The target is a CheY-like receiver domain-containing protein from Methanobacterium congolense, and the sequence used here may be just one domain of it.

Target sequence: MESYQINKDPGEDSIMESHLEFYRTFLKQYLSSLGIEAEFEENNEKLFLVLNNCPWIHECEKNHIFCLNCQAIAETILKWINLTGTVKNKSNIANGSSNCIFTFNF

The binder is a 76-residue minibinder, starting from this sequence: SLEEAMEKIKSSDDEKEVAETGEEGKNLIVSEFKNTSSLSDKRAYIYNFAYLALLVYVKFPSGEPKLDFDFIREAN

This is the structural model for those sequences.
């Protein structure tokens, strides 16, 4: 008796879509556990992570290296789930923006 | 070493061992962060902490033990 194959033909696109759904859910939940209010936005097949606050804003204003914390979190989780991609920082609250914004290249 | 701490956390199912090992790894990172003037080293330590904290969170997502980033205020 053959077992069901749900994703027998999709290749990288279906695997990536499954990992992306997990990634978005997990990262938002993890950031929430750190006190960070996060939303994902998708525009023209491009994914954006939007952070509405920074729990260490004073440290980031004094030394912008600490703005790397959220980028490091996002990239570390990508690597942890073996999802190929990069994260780029587009804006920071510490630099006067309304939100911290990151974009993804998969 | 930090690498030993991370491997111990990954392989352990003992809550006390994970908590103690996580704090040891955090203290090592804080110490090394404070003792370097190299920007590339400081960046690497931020990534190392992100991974250490993730490993602890995955084991115990209830938030205790949790390695928060607030101690970075002291590392500055």
């Amino acid at each position: 008796m053959e077992s069901y194959q749900i994703n027998k033909d999709p290749g990288e696109d279906s695997i990536m879509e499954s990992h992306l759904e997990f990634y978005r859910t997990f990262l938002k939940q993890y950031l929430s556990s750190l006190g960070i209010e996060a939303e994902f936005e998708e525009n023209n097949e491009k994914l954006f992570l939007v952070l509405n606050n920074c729990p260490w804003i004073h440290e980031c204003e004094k030394n912008h290296i600490f703005c790397l914390n959220c980028q490091a979190i996002a990239e570390t989780i990508l690597k942890w789930i073996n999802l190929t991609g990069t994260v780029k920082n587009k804006s920071n609250i510490a630099n006067g923006s309304s939100n911290c914004i990151f974009t993804f290249n998969f | 070493s930090l690498e030993e701490a991370m491997e111990k956390i990954k392989s352990s199912d003992d809550e006390k061992e994970v908590a103690e090992t996580g704090e040891e790894g955090k203290n090592l990172i804080v110490s090394e962060f404070k003792n370097t003037s190299s920007l590339s080293d400081k960046r690497a330590y931020i990534y190392n902490f992100a991974y250490l904290a993730l490993l602890v969170y995955v084991k115990f997502p209830s938030g205790e033990p949790k390695l928060d980033f607030d101690f970075i205020r002291e590392a500055n």

The site is mostly helical and largely hydrophobic. The binder's third helix runs across the target's Ile65, Leu68, Ala72 and Thr76 toward Phe26, Tyr30 and Trp80. Its fourth helix lies against the target's Leu34, Trp56, Glu59 and Phe66.

All the structures and binding verdicts here come from computation, not measurement. Each variant makes one mutation in the template, meaning the best design so far, and is judged against it.

Think of Asn48 to Asp as a predicted upgrade to binding. This position on the binder's third helix makes no steady contact with the target as either residue, though elsewhere the binder's Ile72 picks up a contact with the target's Asn69. Swapping an amide for a negatively charged carboxylate might act indirectly, but the contacts don't tell us how. Asp48 goes into the template.

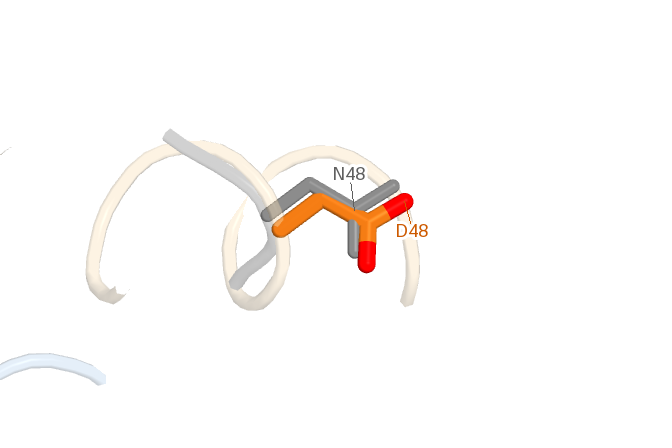
Asn48 to Asp, with the old side chain in gray and the new one in orange; target residues, blue in these close-ups, are too far away to appear. Throughout, dashed lines are the polar contacts of just the one model drawn; some don't hold up in repeat predictions, and the text doesn't count them.

The next variant changes Glu64 to Met, and the computed verdict is stabilizing for binding. The glutamate, on the fourth helix, had no steady partner on the target, whereas methionine settles against the target's Tyr30 and Leu34. A flexible, nonpolar side chain plausibly suits that aromatic and aliphatic surface better than a charge that prefers water. The binder's Asp68 also gains a hydrogen bond to the target's Asn69. Met64 joins Asp48 in the template.

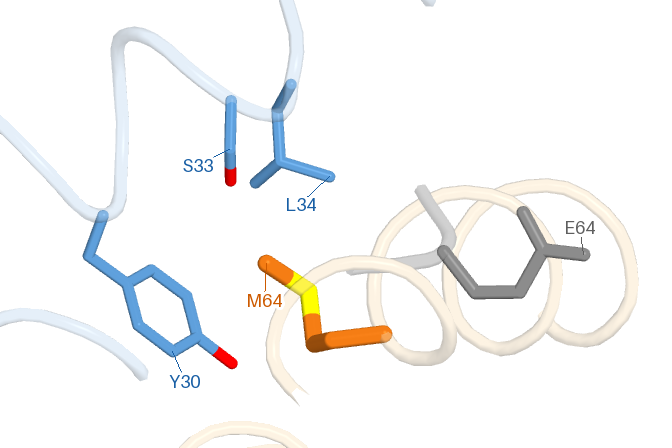
Glu64 to Met, beside the target's Tyr30, Ser33 and Leu34.

If Leu39 becomes Lys, predicted affinity for the target stays about where it is. Leucine, on the third helix, rests against the target's Ile65. Lysine only grazes it, and the binder's Phe33 loses its own contact with that isoleucine. Other binder residues also cover Ile65, which may explain the tolerance. The template keeps Leu39.

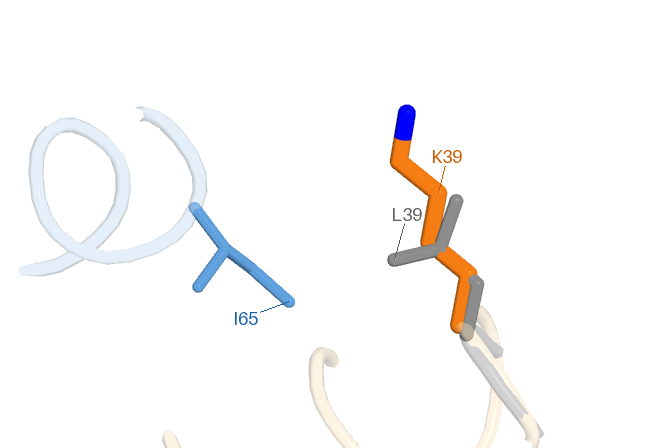
Leu39 to Lys, near the target's Ile65.

Think of Ile72 to Leu as a large downgrade to predicted binding. From the fourth helix, isoleucine fits against the target's Trp56, Glu59, Phe66 and Asn69. Leucine keeps most of these neighbors but lets go of Asn69.

The effects spread along the binder: Phe33, Pro65 and Asp68 lose contact with the target's Ile65, Ser33 and Leu34, respectively. Meanwhile Ile46, Ala50 and Phe69 gain contact with the target's Asn69, Ile73 and Glu59. Leucine is about as hydrophobic as isoleucine but branches one carbon farther from the backbone, so the likely issue is shape, with a different fit here changing how the binder sits. Ile72 stays.

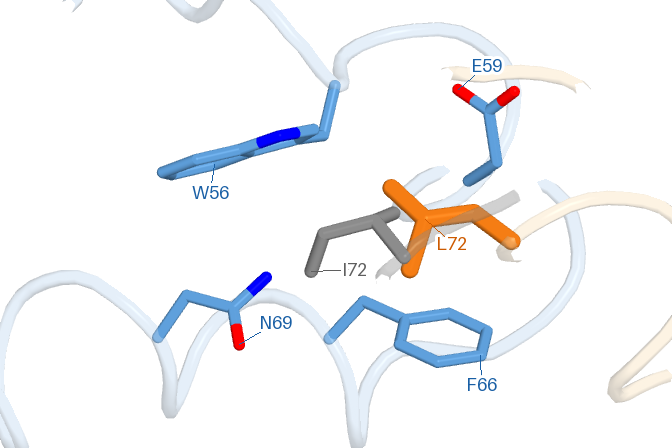
Ile72 to Leu, among the target's Trp56, Glu59, Phe66 and Asn69.

For Val58 to Ala, the computed verdict is neutral for binding. Both side chains reach the target's Trp80 from the third helix, and in the variant the binder's Leu54 adds a contact with the target's Thr76. A single methyl group seems to be enough beside this tryptophan. With no clear gain, the template keeps valine.

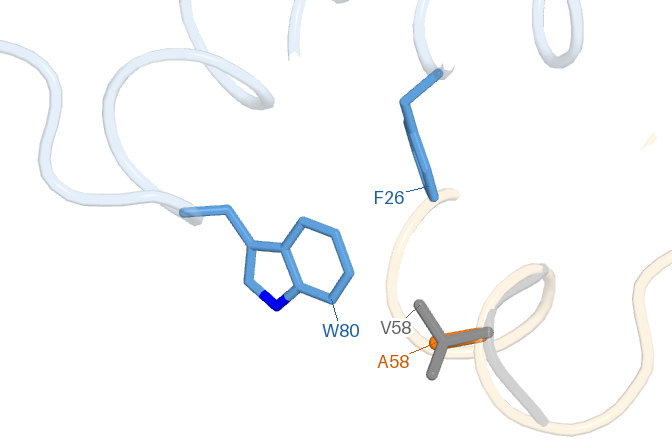
Val58 to Ala, with the target's Phe26 and Trp80.

With Phe33 changed to Trp, affinity is expected to hold steady. This residue reaches in from the binder's second helix to meet the target's Ile65 and Phe66, and tryptophan meets the same pair. Either aromatic ring appears to cover this hydrophobic patch, and the larger one finds no new partner. Phe33 remains.

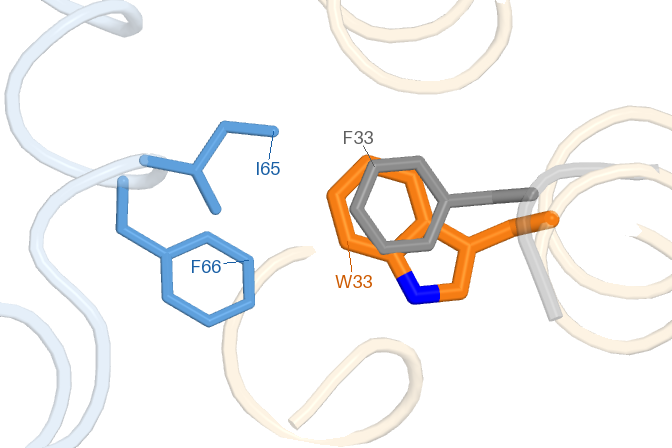
Phe33 to Trp, against the target's Ile65 and Phe66.

Consider Asp68 to Gly a neutral mutation for predicted binding. The aspartate, on the fourth helix, touches the target's Leu34 and hydrogen bonds to its Asn69. Glycine has no side chain and loses both interactions, while the binder's Phe33 slips off the target's Ile65. The hydrogen bond may be worth little because both partners could bond to water instead. It also seems unlikely to have been the main benefit of Met64, alongside which it appeared. The template keeps Asp68.

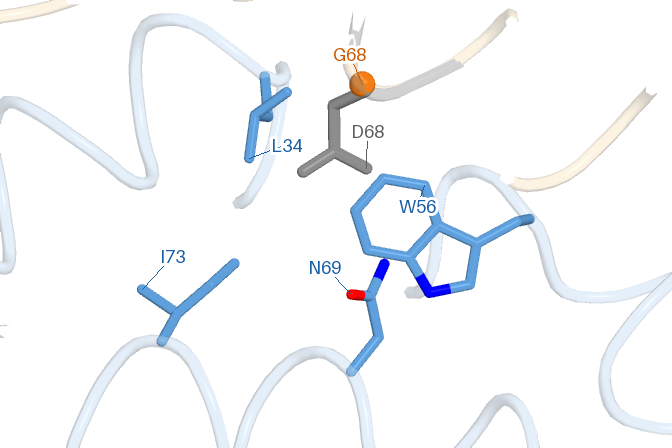
Asp68 to Gly, near the target's Leu34, Trp56, Asn69 and Ile73.

The variant carrying Tyr51 to Leu comes out neutral for binding in the model. Tyrosine lies against the target's Thr76 from the third helix, and leucine does the same, although the binder's Phe33 again loses the target's Ile65. The threonine apparently needs neither an aromatic ring nor a hydroxyl from its partner. The mutation is not carried forward.

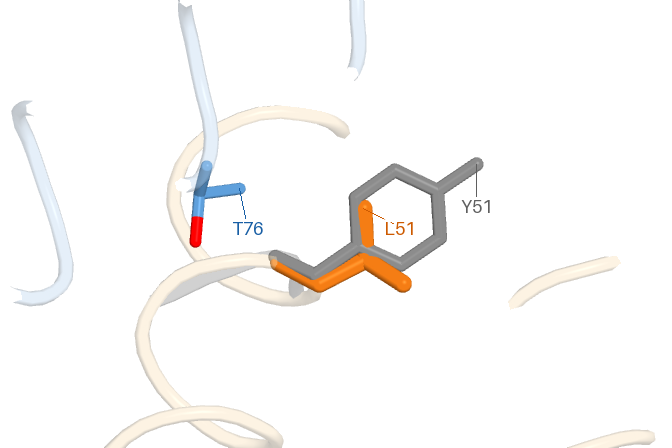
Tyr51 to Leu, next to the target's Thr76.

Should Tyr47 become Glu, predicted affinity hardly moves. On the third helix, tyrosine lies along the target's Leu68, Ala72 and Glu75 and hydrogen bonds to that glutamate. The new side chain gives all this up and puts a negative charge close to Glu75. The binder's Leu39 and Phe69 also lose the target's Ile65 and Leu34, while its Leu54 gains Thr76. This looks as though it should cost something, and the contacts don't explain why it doesn't. Tyr47 stays.

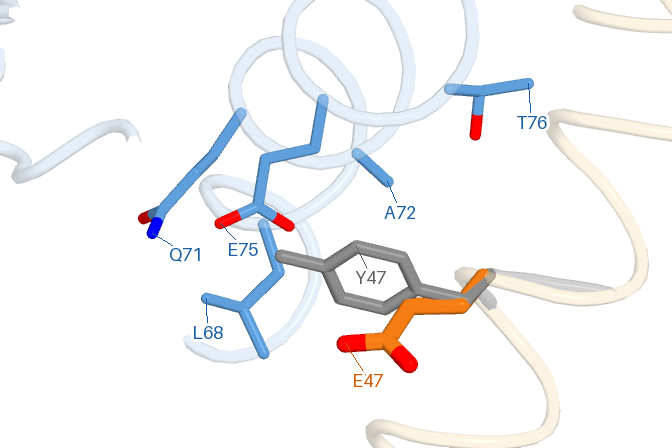
Tyr47 to Glu, with the target's Leu68, Gln71, Ala72, Glu75 and Thr76.

Think of Tyr57 to Phe as neutral for predicted binding. The mutation removes only a hydroxyl, and the ring still sits against the target's Phe26 and Tyr30. That suggests the ring provides whatever this third-helix position contributes, as one would expect among aromatic neighbors. The template keeps its tyrosine.

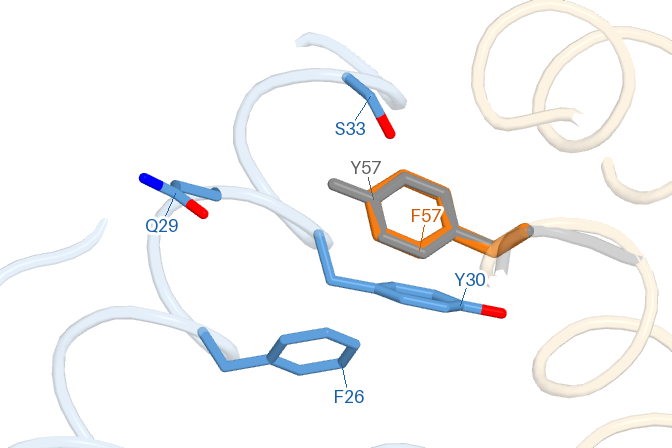
Tyr57 to Phe, beside the target's Phe26, Gln29, Tyr30 and Ser33.

Changing Tyr51 to Arg earns a computed verdict of neutral for binding. Arginine keeps the contact with the target's Thr76, and the binder's Leu54 now touches that threonine too. Tyrosine, leucine and arginine differ greatly, but each has a stretch of carbon to lay against a neighbor, which may be all this spot uses. Tyr51 remains in the template.

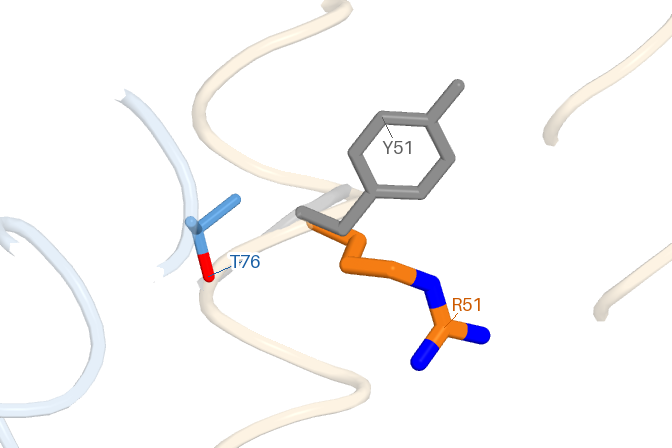
Tyr51 to Arg, alongside the target's Thr76.

If Leu54 is swapped for Phe, affinity will probably stay put, according to the model. Leucine reaches from the third helix into a cluster formed by the target's Phe26, Tyr30, Ile77 and Trp80. Phenylalanine keeps Phe26, Ile77 and Trp80, adds Thr76, and trades the packing against Tyr30 for a hydrogen bond involving the backbone. Elsewhere, the binder's Tyr47 gains a hydrogen bond to the target's Gln71, and its Val58 loses Trp80. The cluster seems to accept either hydrophobic residue, with gains and losses perhaps canceling. Leu54 stays.

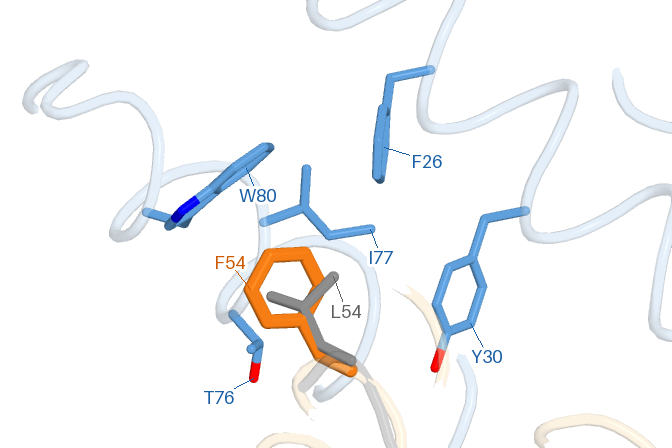
Leu54 to Phe, among the target's Phe26, Tyr30, Thr76, Ile77 and Trp80.

Count Arg43 to Met as a neutral mutation for modelled binding. Both side chains extend from the third helix over the target's Ile65 and Leu68, and the variant adds a hydrogen bond from the binder's Tyr47 to the target's Gln71. Arginine is probably using its carbon chain here rather than its charge, so methionine can stand in for it. The template is unchanged.

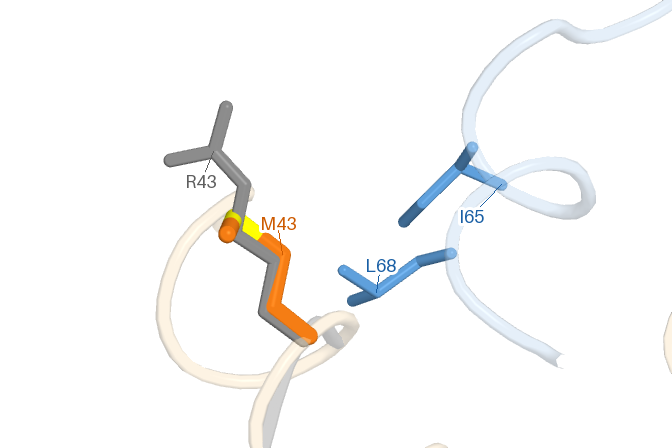
Arg43 to Met, over the target's Ile65 and Leu68.

For Ile72 to Asp, the computed verdict is strongly destabilizing for binding. Aspartate holds no steady contact with the target, abandoning Trp56, Glu59, Phe66 and Asn69. As with leucine, the binder's Phe33, Pro65 and Asp68 lose packing contacts while its Ile46 and Ala50 gain some, and this time its Phe71 also meets the target's Phe66. A short carboxylate is a poor match for aromatic rings and a nearby glutamate. Since uncharged leucine also fares badly, though, losing isoleucine's fit is the likelier common cause. The template keeps Ile72.

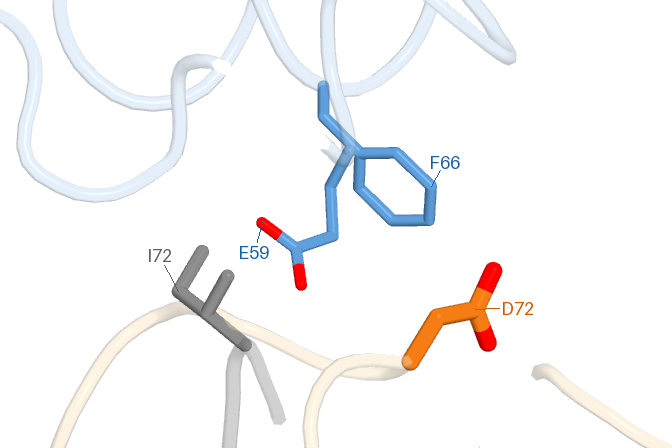
Ile72 to Asp, with the template superimposed on the variant's pose and the target's Glu59 and Phe66 drawn.

When Phe69 is replaced by Val, predicted affinity stays roughly level. The phenylalanine, on the fourth helix, contacts the target's Leu34, Pro55 and Trp56, while the smaller valine only brushes Trp56. The binder's Asp68 gains a contact with that tryptophan, and its Phe33 loses the target's Ile65. Asp68 may compensate a little, but the contacts don't fully explain how such a large ring can be spared. Phe69 stays.

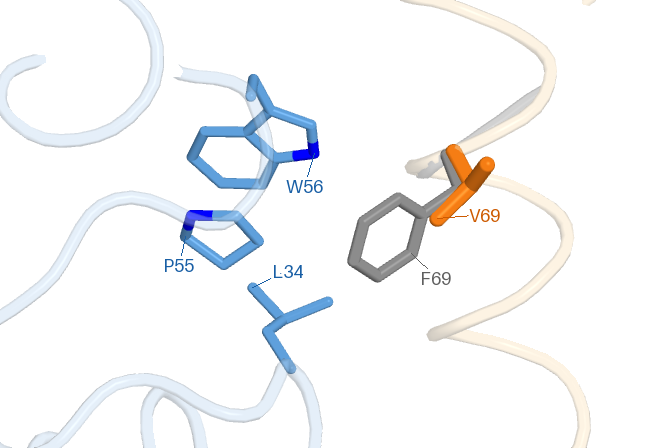
Phe69 to Val, near the target's Leu34, Pro55 and Trp56.

Think of Tyr47 to His as neutral for predicted binding. Histidine preserves much of the tyrosine's role, resting on the target's Leu68 and Ala72 and hydrogen bonding to its Glu75. A ring with a hydrogen bond donor is a natural match for those neighbors. Still, glutamate fares about as well without these interactions, so they don't appear essential. The template keeps Tyr47.

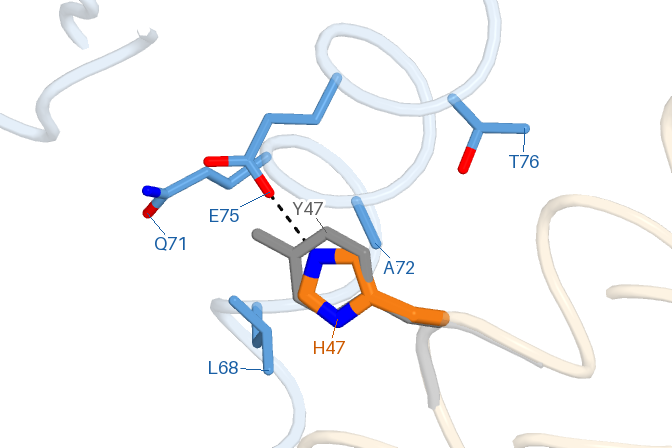
Tyr47 to His, with the target's Leu68, Gln71, Ala72, Glu75 and Thr76.

The variant with Ile72 to Glu is computed to be strongly destabilizing for binding. Glutamate is longer than aspartate but likewise finds no steady contact. The binder's Pro65 loses the target's Ser33, and its Asp68 loses both Leu34 and the hydrogen bond to Asn69. New contacts from the binder's Ile46, Ala50 and Leu67 to the target's Asn69, Ile73 and Trp56 do not make up the difference. Every replacement tried at position 72 loses its own contact with Asn69 and rearranges the interface similarly, suggesting that isoleucine helps seat the fourth helix. Ile72 is retained.

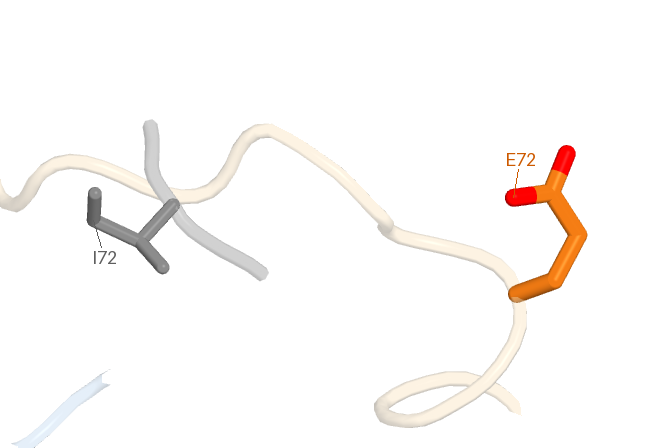
Ile72 to Glu, with the template superimposed on the variant's pose and no target residue near enough to draw.

The best design overall carries just Asn48 to Asp and Glu64 to Met. Its predicted binding is far better than the starting design's, and its interface is modelled with confidence.

Final sequence: SLEEAMEKIKSSDDEKEVAETGEEGKNLIVSEFKNTSSLSDKRAYIYDFAYLALLVYVKFPSGMPKLDFDFIREAN

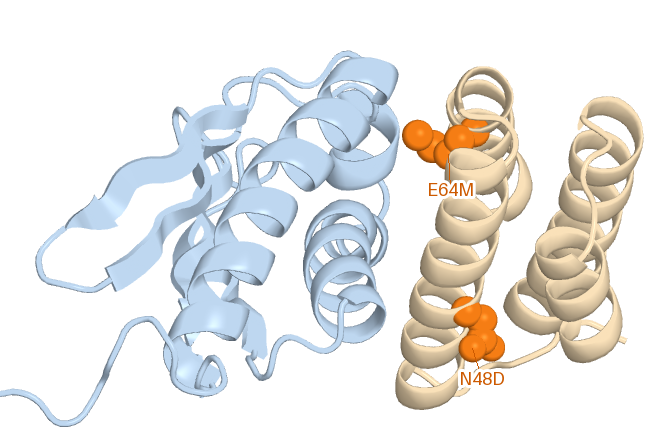
The final complex, with the target in pale blue, the binder in pale orange and the side chains that differ from the start as orange spheres.

So what does this target want from a binder? Above all, the predictions favor isoleucine at binder position 72, fitted against the target's Trp56, Glu59, Phe66 and Asn69. Acidic residues are the ones to avoid there, along with even the closely related leucine. The predictions also favor methionine over glutamate at position 64, where a nonpolar side chain can cover the target's Tyr30 and Leu34, and aspartate over asparagine at 48, for reasons the contacts leave open.

Across the rest of the interface, the predictions allow more freedom. Either aromatic tried serves at binder positions 33 and 57, leucine or phenylalanine fills the target's hydrophobic cluster from 54, and a long side chain at 43 covers the target's Ile65 and Leu68. Positions 39, 47, 51, 58, 68 and 69 tolerate substantial changes, though only single mutations were tried and combining them might carry a cost. Extra bulk and individual hydrogen bonds bring little predicted benefit at the positions tested, so the priority is a well-shaped hydrophobic fit along the binder's fourth helix.